The binder covers a highly charged patch of molybdenum cofactor guanylyltransferase from Haloarculaceae. Helices and loops near the target's C-terminus present several arginines and a pair of aspartates, and neighboring loops add more charges of both signs. The binder is a 72-residue minibinder with two helices, both of which reach this surface.

Target sequence: MIDAGLATPATGVVVAGGRGRRFGDREKALAPLGGRPMLDHVVGRVGSVTGDVVVNCRADQREAFAAALSDRARGVRFAVDERPDEGPLTGLRDAFRLVETEYAVAVACDMPLVEPPSLAALLERVPEGPCAVVPTTADGPEPLHAVYPVAETIEAAGAALDDGERSLRAVLRRLPTRELDVASAAVGRRSLTSVDTPADVAIAARRFDPVRSE

Starting binder sequence: DPEEDVELDREILESKIRKLADALEDYVAALRSGESSPEEIAEAKAEFEKAIRKVLRSYAFFVQSLEALARQ

Folding the sequences together gives this model.
């Protein structure tokens, strides 16, 4: 007997349409970590929790991202930004429009150490009624490592944009939100480690290097 | 391994501190340019403020790794 009835149905959404200003003209999402692109690590880890994954990207990224995901790309849908470079709020909303499940698990492409058990813990804490579930740290909530009620989030994003707000934290303020403190919750700090620069890539790569697994 | 976690978290914290310094330099440059638009200045400020938050997060994670090592 498969216990599928306890899993909250959700779609993974990987937000990858940003530009890495400290990476020059290179695509940060394609930086190799242990011989695989950073994007592939994130998509694989998110997909292990949700099954279905939507990847948000710019139009100029789609071909390279599909190549980087190789065989995995057959199970991935791409949400191409309608208007490039308008920030992660619009990218999230565009991706959520492709989602058919009530909830989505949204993860930034720059979190290659994201932990499936941490994502599952957020999903497990979805209450009755529409509510975002987001981890918090000393710097506040992490909106791109979180669970969202899809329809309500699309509406909140639209309202935020109408008010001239472009941050995902503004979207969270417009939603019922359950915050889980990382220091005391089942969400591991490693899941929230971001890779922003080439130096960060070098540091993170050591976790994917078999020679250094002593 | 708690010692490996401390080393990793320390290196990440140091990296975020360097990024913060770069973001501050960019913000100061935008203010001093005389040719930067208000939107460009606001964007540089927002990037600087985001870098501060990333240092705070990395610091908290480093402290947690030190606490985990101390309990070993």
């Amino acid at each position: 007997m498969i216990d599928a009835g306890l899993a909250t149905p959700a779609t993974g959404v990987v937000v990858a349409g940003g530009r890495g200003r400290r990476f020059g003209d290179r695509e940060k999402a394609l930086a190799p970590l242990g011989g695989r692109p950073m994007l592939d690590h994130v998509v694989g880890r998110v997909g292990s929790v949700t099954g279905d994954v939507v990847v948000n990207c710019r139009a100029d990224q789609r071909e390279a991202f599909a190549a980087a995901l190789s065989d995995r790309a057959r199970g991935v849908r791409f949400a191409v930004d309608e208007r490039p470079d308008e920030g992660p709020l619009t990218g999230l909303r565009d991706a959520f429009r492709l989602v058919e499940t009530e909830y989505a698990v949204a993860v930034a492409c720059d979190m290659p150490l994201v932990e499936p058990p941490s994502l599952a813990a957020l999903l497990e804490r979805v209450p009755e009624g529409p509510c975002a579930v987001v981890p918090t740290t000393a710097d506040g909530p992490e909106p791109l490592h979180a669970v969202y009620p899809v329809a309500e989030t699309i509406e909140a994003a639209g309202a935020a944009l109408d008010d001239g707000e472009r941050s995902l934290r503004a979207v969270l303020r417009r939603l019922p939100t359950r915050e889980l403190d990382v220091a005391s919750a089942a969400v591991g700090r490693r899941s929230l480690t971001s890779v922003d620069t080439p130096a960060d890539v070098a540091i993170a790569a050591r976790r994917f290097d078999p020679v250094r697994s002593e | 391994d708690p010692e490996e976690d401390v080393e990793l978290d320390r290196e990440i914290l140091e990296s975020k501190i360097r990024k913060l310094a770069d973001a501050l330099e960019d913000y100061v440059a935008a203010l001093r340019s005389g040719e930067s638009s208000p939107e460009e200045i606001a964007e540089a400020k927002a990037e600087f403020e985001k870098a501060i938050r990333k240092v705070l997060r990395s610091y908290a994670f480093f402290v947690q790794s030190l606490e985990a090592l101390a309990r070993q």

Every gain, loss and unchanged result below, like every structure, was estimated by computation and not measured. Each variant was made from the best design so far, called the reference, and compared with it.

## Variant 1: positions 19 and 26

The starting design received aspartate in place of Lys19 and glutamate in place of Asp26, both on the first helix. Lys19 had formed a salt bridge with the target's Asp196, and Asp26 with the target's Arg22.

The pair was predicted to be advantageous and became the reference. The new Asp19 lay against the target's Arg22 in a salt bridge, while Glu26 kept the bridge of its predecessor. Additional negative charge around that arginine may have helped, although neither edit was tested alone.

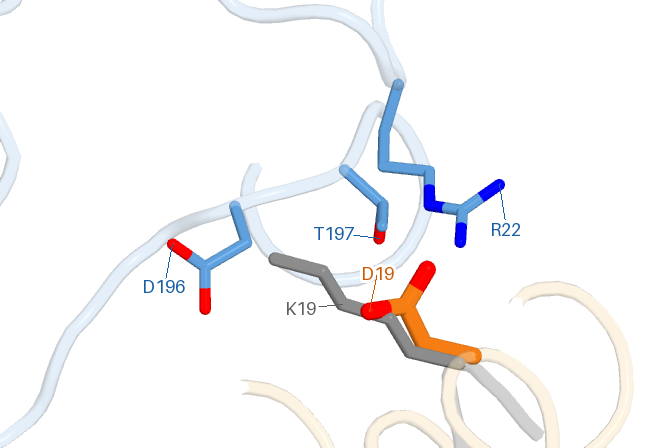
Aspartate (orange) in place of the binder's Lys19 (gray), with the target's Arg22, Asp196 and Thr197 in blue. Dashes in these pictures mark polar contacts in a single prediction; a bond that most other predictions lack is treated as absent in the text.

## Variant 2: positions 19 and 61

Arginine went in place of both Asp19 and Phe61. Asp19 had paired with the target's Arg22, while Phe61, on the second helix, had rested against the target's Thr137, Arg189 and Leu192.

The result was computed to be strongly unfavorable, and the reference stayed. Arg19 put a positive charge beside the target's Arg22, and Arg61 touched the target's Arg189 and Thr193 but no longer its Thr137 or Leu192. Charge repulsion and lost aromatic packing probably both contributed.

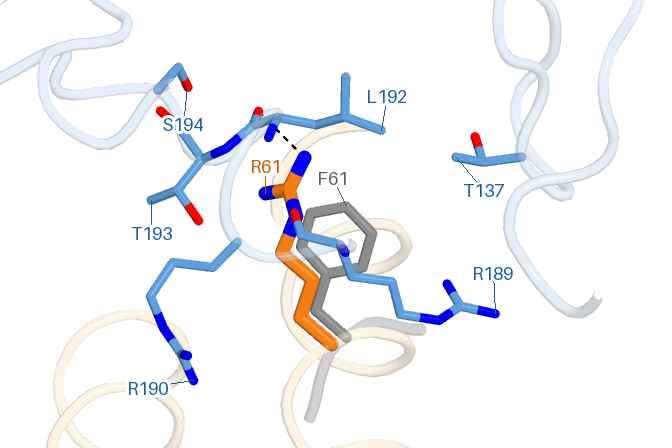
Arginine in place of Phe61, near the target's Thr137, Arg189, Leu192 and Thr193.

## Variant 3: positions 16 and 19

This variant had glutamate in place of Lys16 and lysine in place of Asp19. Lys16 had bridged the target's Asp196 and Asp200 and hydrogen-bonded to its Ser194 backbone; Asp19 had engaged the target's Arg22.

The edits were predicted to be severely damaging and were dropped. Lys19 took over the bridges to both aspartates, but Glu16 sat near the similarly charged Asp196 of the target, and the binder's Leu8 and Ile12 lost touch with the target's Ile203. Supplying a positive charge from another position apparently could not compensate.

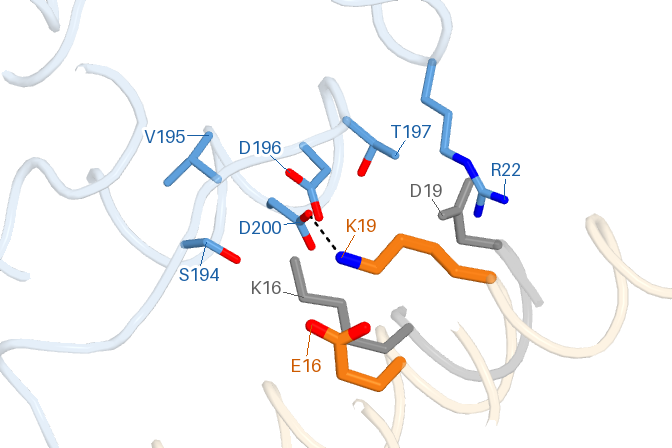
Glutamate in place of Lys16 and lysine in place of Asp19, with the target's Arg22, Ser194, Asp196 and Asp200.

## Variant 4: position 61

Valine was put in place of Phe61, whose ring had met the target's Thr137, Arg189 and Leu192.

This edit was predicted to be tolerated, leaving the reference unchanged. Val61 leaned on the target's Arg189 and Arg190, and contacts along the first helix rearranged. A smaller nonpolar side chain seemed adequate here, perhaps because arginine's hydrocarbon stem also offers a packing surface.

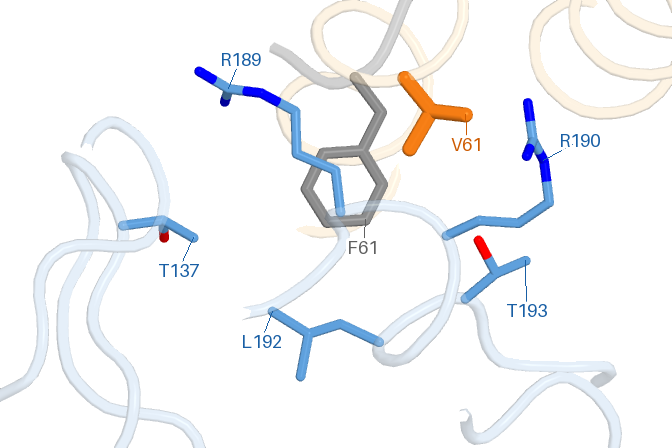
Valine in place of Phe61, beside the target's Thr137, Arg189, Arg190 and Leu192.

## Variant 5: positions 16 and 61

Glutamate in place of Lys16 was combined with leucine in place of Phe61. The lysine had held the target's Ser194, Asp196 and Asp200, and the phenylalanine had touched its Thr137, Arg189 and Leu192.

Computed to be highly unfavorable, the variant was discarded. The binder could not be placed reliably on the target, so no new contacts could be read. Since valine had been tolerated at position 61, the charge reversal at 16 was the likelier cause, though it was not isolated.

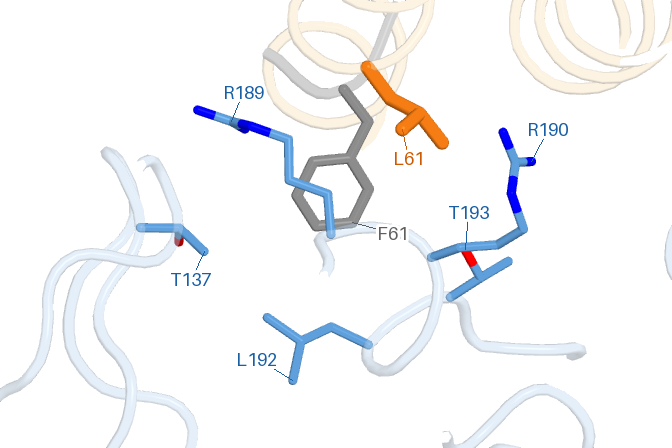
Leucine in place of Phe61, with the target's Thr137, Arg189 and Leu192.

## Variant 6: positions 8 and 64

The edits were isoleucine in place of Leu8 and glutamate in place of Gln64. Leu8 had nestled among the target's Arg190, Ile203 and Arg207, and Gln64 had lain against the target's Arg189.

Together they were predicted to be damaging, and neither was kept. Glu64 gained a salt bridge to the target's Arg189, and Ile8 met its Arg206 and Arg207. Meanwhile the binder's Asp19 lost the target's Arg22 and came near its Asp196 and Asp200. That poorer charge matching may have outweighed the new bridge.

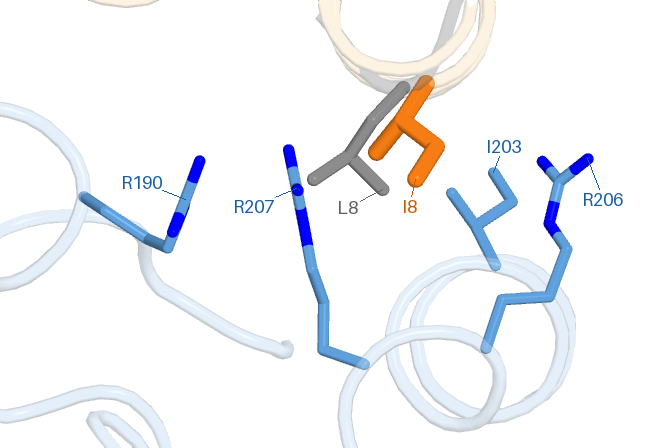
Isoleucine in place of Leu8, among the target's Arg190, Ile203, Arg206 and Arg207.

## Variant 7: positions 16 and 61

Arginine stood in place of Lys16, the partner of the target's Ser194, Asp196 and Asp200, and in place of Phe61, the neighbor of its Thr137, Arg189 and Leu192.

The combination was computed to be very unfavorable and was not retained. Arg16 bridged only to the target's Asp200, while Arg61 touched the target's Leu192 and hydrogen-bonded to its backbone. The whole binder shifted, and its Asp5 lost the bridges to the target's Arg189, Arg190 and Arg207. Arginine may fit position 16 less well than lysine, but Arg61 could also have been responsible.

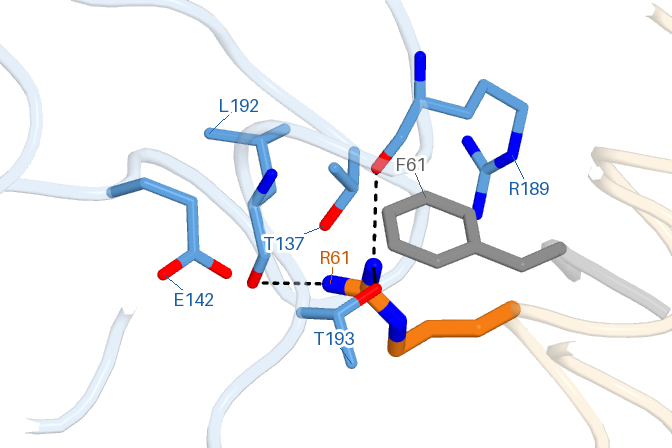
Arginine in place of Phe61, with the target's Thr137, Glu142, Arg189 and Leu192.

## Variant 8: positions 9 and 47

Phenylalanine came in place of Asp9, and aspartate in place of Glu47. Asp9 had formed salt bridges with the target's Arg189 and Arg190, whereas Glu47, on the second helix, had lacked a consistent partner.

These edits were predicted to be advantageous, and both entered the reference. Phe9 lay against the same arginines, and Asp47 grazed the target's Arg21. An aromatic ring can cover an arginine's stem or flat charged group, which may be worth more than an exposed salt bridge. The benefit could not be assigned to either edit alone.

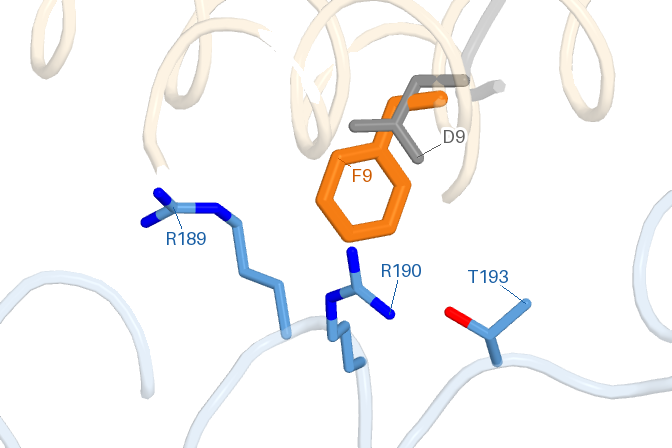
Phenylalanine in place of Asp9, beside the target's Arg189, Arg190 and Thr193.

## Variant 9: position 9

Tryptophan was tried in place of Phe9, which had covered the target's Arg189 and Arg190.

The larger ring was computed to be unfavorable, so phenylalanine remained. Trp9 touched the target's Arg189 and Thr193 but not its Arg190. The binder's Asp5 also switched from the target's Arg190 to Arg189, and the binder's Arg57 lost its bridge to the target's Asp139. The extra bulk probably fitted less well.

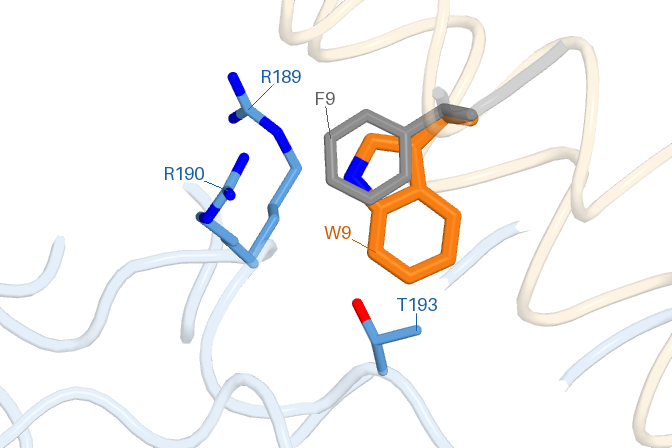
Tryptophan in place of Phe9, near the target's Arg189, Arg190 and Thr193.

## Variant 10: positions 5 and 9

This variant carried tyrosine in place of Asp5 and aspartate in place of Phe9. Asp5 had bridged to the target's Arg190, and Phe9 had contacted both that residue and the target's Arg189.

The exchange was predicted to be strongly damaging and was set aside. Tyr5 rested on the target's Arg190, Asp9 paired with its Arg189, and the binder's Glu11 lost a bridge to the target's Arg207. An acid and an aromatic ring were still present, which suggested that their placement mattered.

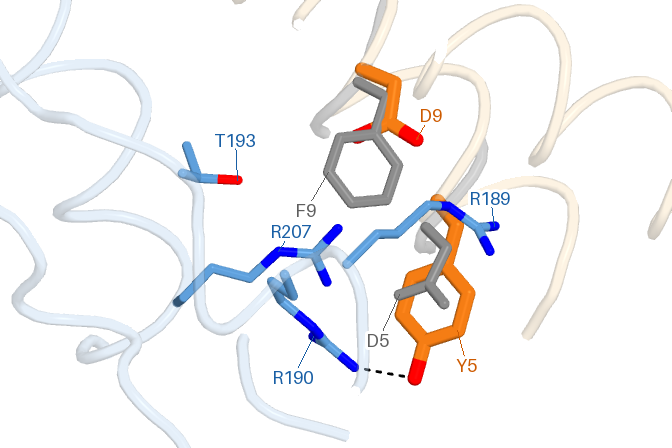
Tyrosine in place of Asp5 and aspartate in place of Phe9, with the target's Arg189, Arg190 and Arg207.

## Variant 11: position 43

Glutamine went in place of Glu43, a second-helix residue that had lain against the target's Arg21 in a salt bridge.

The effect was computed to be neutral, and the reference held. Gln43 made no lasting contact with the target. The bridge presumably added little, as is common when water competes for charged groups.

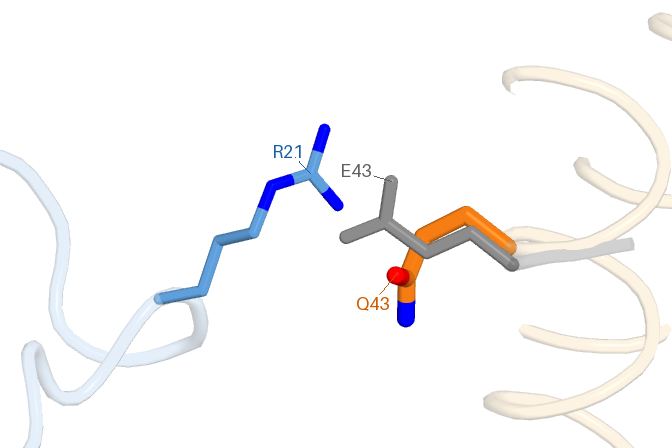
Glutamine in place of Glu43, with the target's Arg21.

## Variant 12: position 23

Methionine was put in place of Ala23, which had only brushed the target's Arg22 from the first helix.

This single edit was computed to be favorable and was carried forward. Met23 settled against that arginine, its long, flexible side chain probably covering surface that alanine could not reach. The binder's Asp19 also gained contact with the target's Thr197 and was no longer close to its Asp200, which may have eased repulsion.

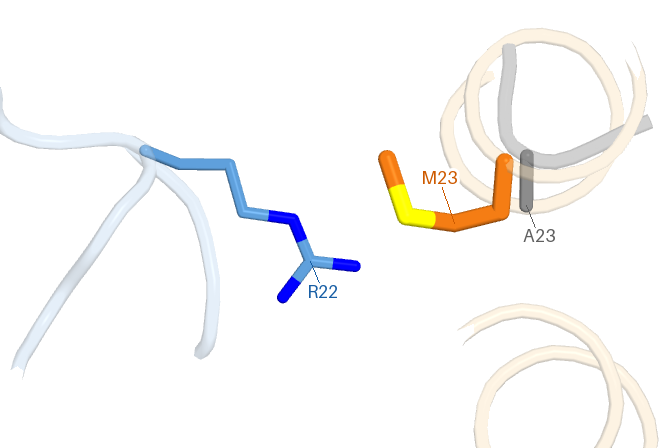
Methionine in place of Ala23, beside the target's Arg22.

## Variant 13: positions 13 and 29

The first helix received phenylalanine in place of Leu13 and glutamate in place of Ala29. Neither original residue had touched the target consistently.

The pair was predicted to be tolerated but was not adopted. The new side chains also stayed off the interface, which likely explained the lack of effect.

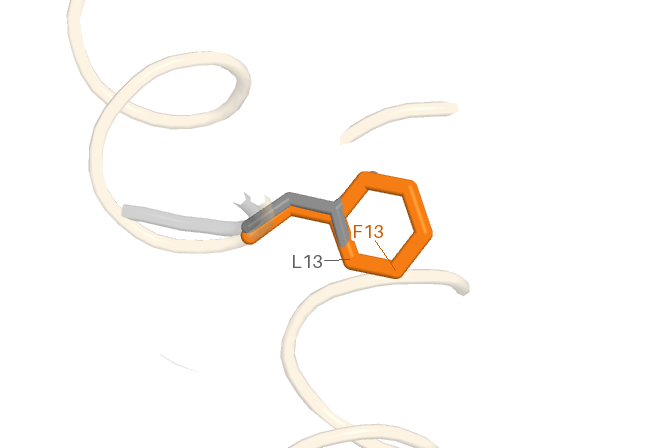
Phenylalanine in place of Leu13, with no target residue near enough to be drawn.

## Variant 14: position 36

Alanine stood in place of Ser36, a residue in the binder's loop with no regular partner on the target.

The edit was computed to be neutral, and the reference kept its serine. Ala36 found no partner either, and the loop apparently did not need the hydroxyl group.

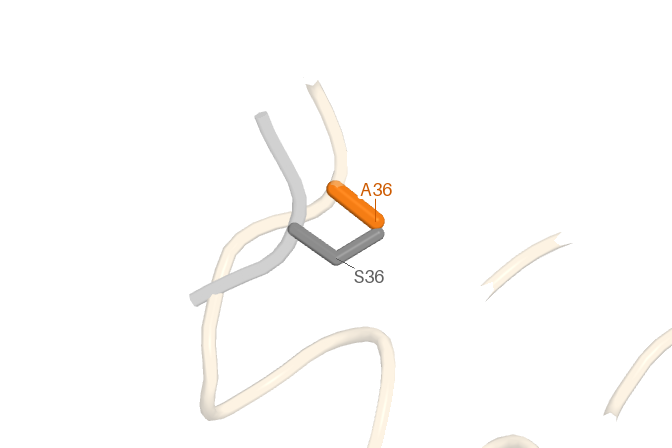
Alanine in place of Ser36, with no target residue within drawing distance.

## Variant 15: positions 53 and 56

On the second helix, methionine came in place of Arg53 and glutamate in place of Leu56. Arg53 had touched the target's Asp139 while sitting near its positive Arg169, and Leu56 had contacted the target's Ala138 and Asp139.

Predicted to be tolerated, the edits did not displace the reference. Met53 still met the target's Asp139, while Glu56 kept only the target's Ala138. Relief of repulsion may have offset lost packing, or both effects may have been small.

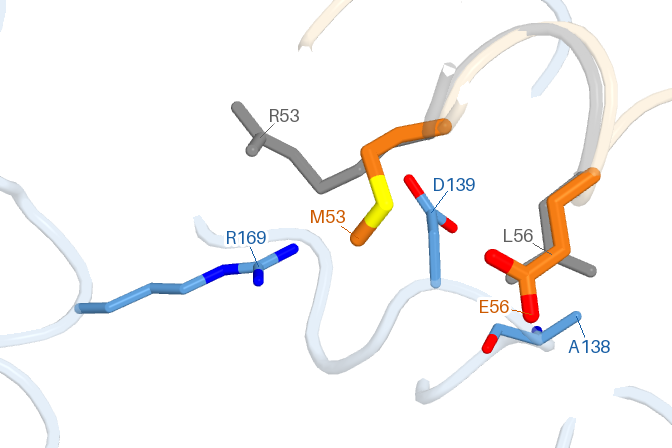
Methionine in place of Arg53 and glutamate in place of Leu56, with the target's Ala138, Asp139 and Arg169.

## Variant 16: positions 9 and 61

Tyrosine in place of Phe9 accompanied tryptophan in place of Phe61. Phe9 had lain on the target's Arg189 and Arg190, and Phe61 on its Thr137, Arg189 and Leu192.

The variant was predicted to be severely damaging and went no further. Both rings still touched the target's Arg189, with Tyr9 hydrogen-bonding to its Arg190 backbone and Trp61 keeping its Leu192 but losing its Thr137. The binder's Lys54 and Arg57 lost their hydrogen bonds to the target's Ser194 and Leu192 backbone, respectively. Enlarging both rings around one arginine may have crowded the interface.

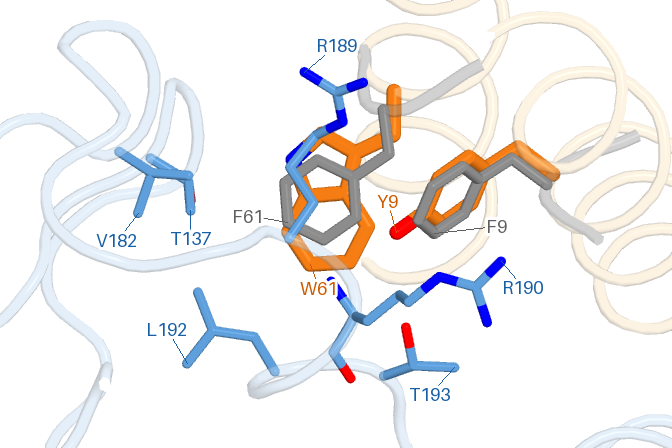
Tyrosine in place of Phe9 and tryptophan in place of Phe61, around the target's Thr137, Arg189, Arg190 and Leu192.

## Variant 17: positions 4 and 8

The edits were isoleucine in place of Glu4 and serine in place of Leu8. Leu8 had rested against the target's Arg190 and Arg207, which Glu4 had only skimmed.

They were computed to be unfavorable and were left behind. Ile4 had no stable contact, and Ser8 met the target's Arg207 and Phe208. The binder's Asp5 and Phe9 both lost the target's Arg190, so a looser hold on that arginine was a plausible cause.

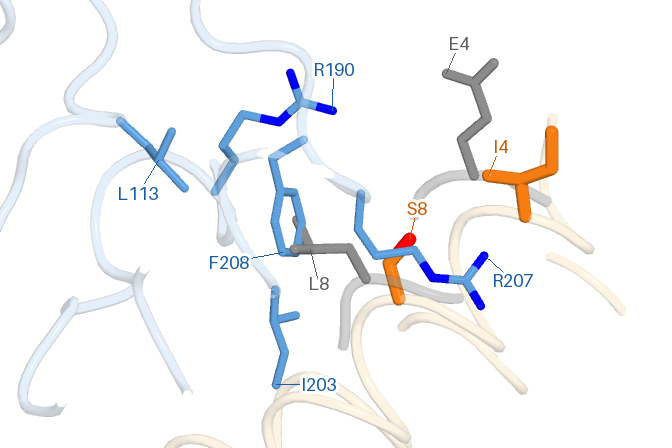
Isoleucine in place of Glu4 and serine in place of Leu8, with the target's Arg190, Arg207 and Phe208.

## Variant 18: position 12

Leucine went in place of Ile12, which had touched the target's Thr193 and Ile203.

The swap was predicted to be tolerated, and the reference was retained. Leu12 kept the target's Ile203 and exchanged its Thr193 for its Asp200. Similar size and nonpolar character probably let either side chain serve.

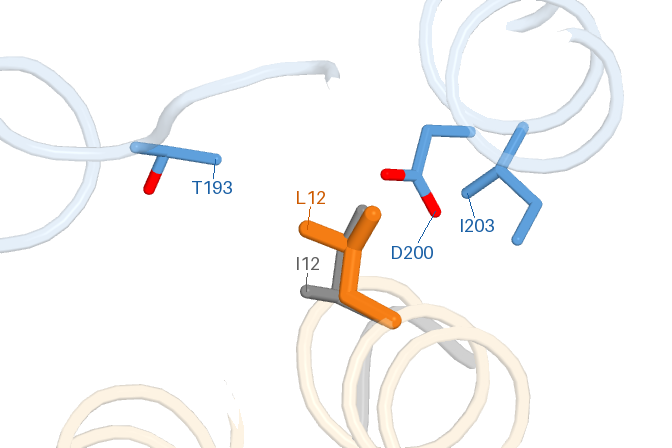
Leucine in place of Ile12, near the target's Thr193, Asp200 and Ile203.

## The final design

Variant 12 was the best overall. It carried aspartate in place of Lys19, glutamate in place of Asp26, phenylalanine in place of Asp9, aspartate in place of Glu47 and methionine in place of Ala23. It was computed to be far more favorable than the start, with a confidently predicted interface.

Final binder sequence: DPEEDVELFREILESKIRDLADMLEEYVAALRSGESSPEEIAEAKADFEKAIRKVLRSYAFFVQSLEALARQ

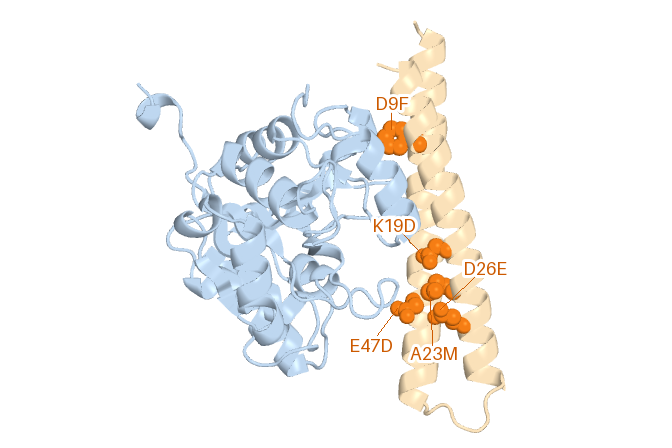
The final complex, with the target pale blue, the binder pale orange and the side chains that differ from the start as orange spheres.

## What this target wants from a binder

The predictions favored nonpolar side chains laid against the target's arginines: Leu8 on the target's Arg190 and Arg207, Phe9 on its Arg189 and Arg190, Met23 on its Arg22, and phenylalanine or valine at binder position 61 beside its Arg189. Only Met23 had its benefit isolated. Binder position 12 accepted isoleucine or leucine against the target's Ile203.

Around this packing, the favored designs matched charges. The binder's Lys16 faced the target's Asp196 and Asp200, and acids at binder positions 5 and 19 faced the target's Arg190 and Arg22. The binder's Glu11, Ser15, Lys54 and Arg57 also made polar contacts but were never edited, while positions 13, 29, 36, 43, 53 and 56 tolerated the changes tried.

The predictions disfavored tryptophan at binder position 9. They also went against variants with glutamate or arginine at 16, a positive charge at 19, arginine at 61, a replacement for Leu8, tyrosine at 5 with aspartate at 9, or larger rings at both 9 and 61. Because those results came from paired edits, they warn against the combinations more firmly than against any single residue.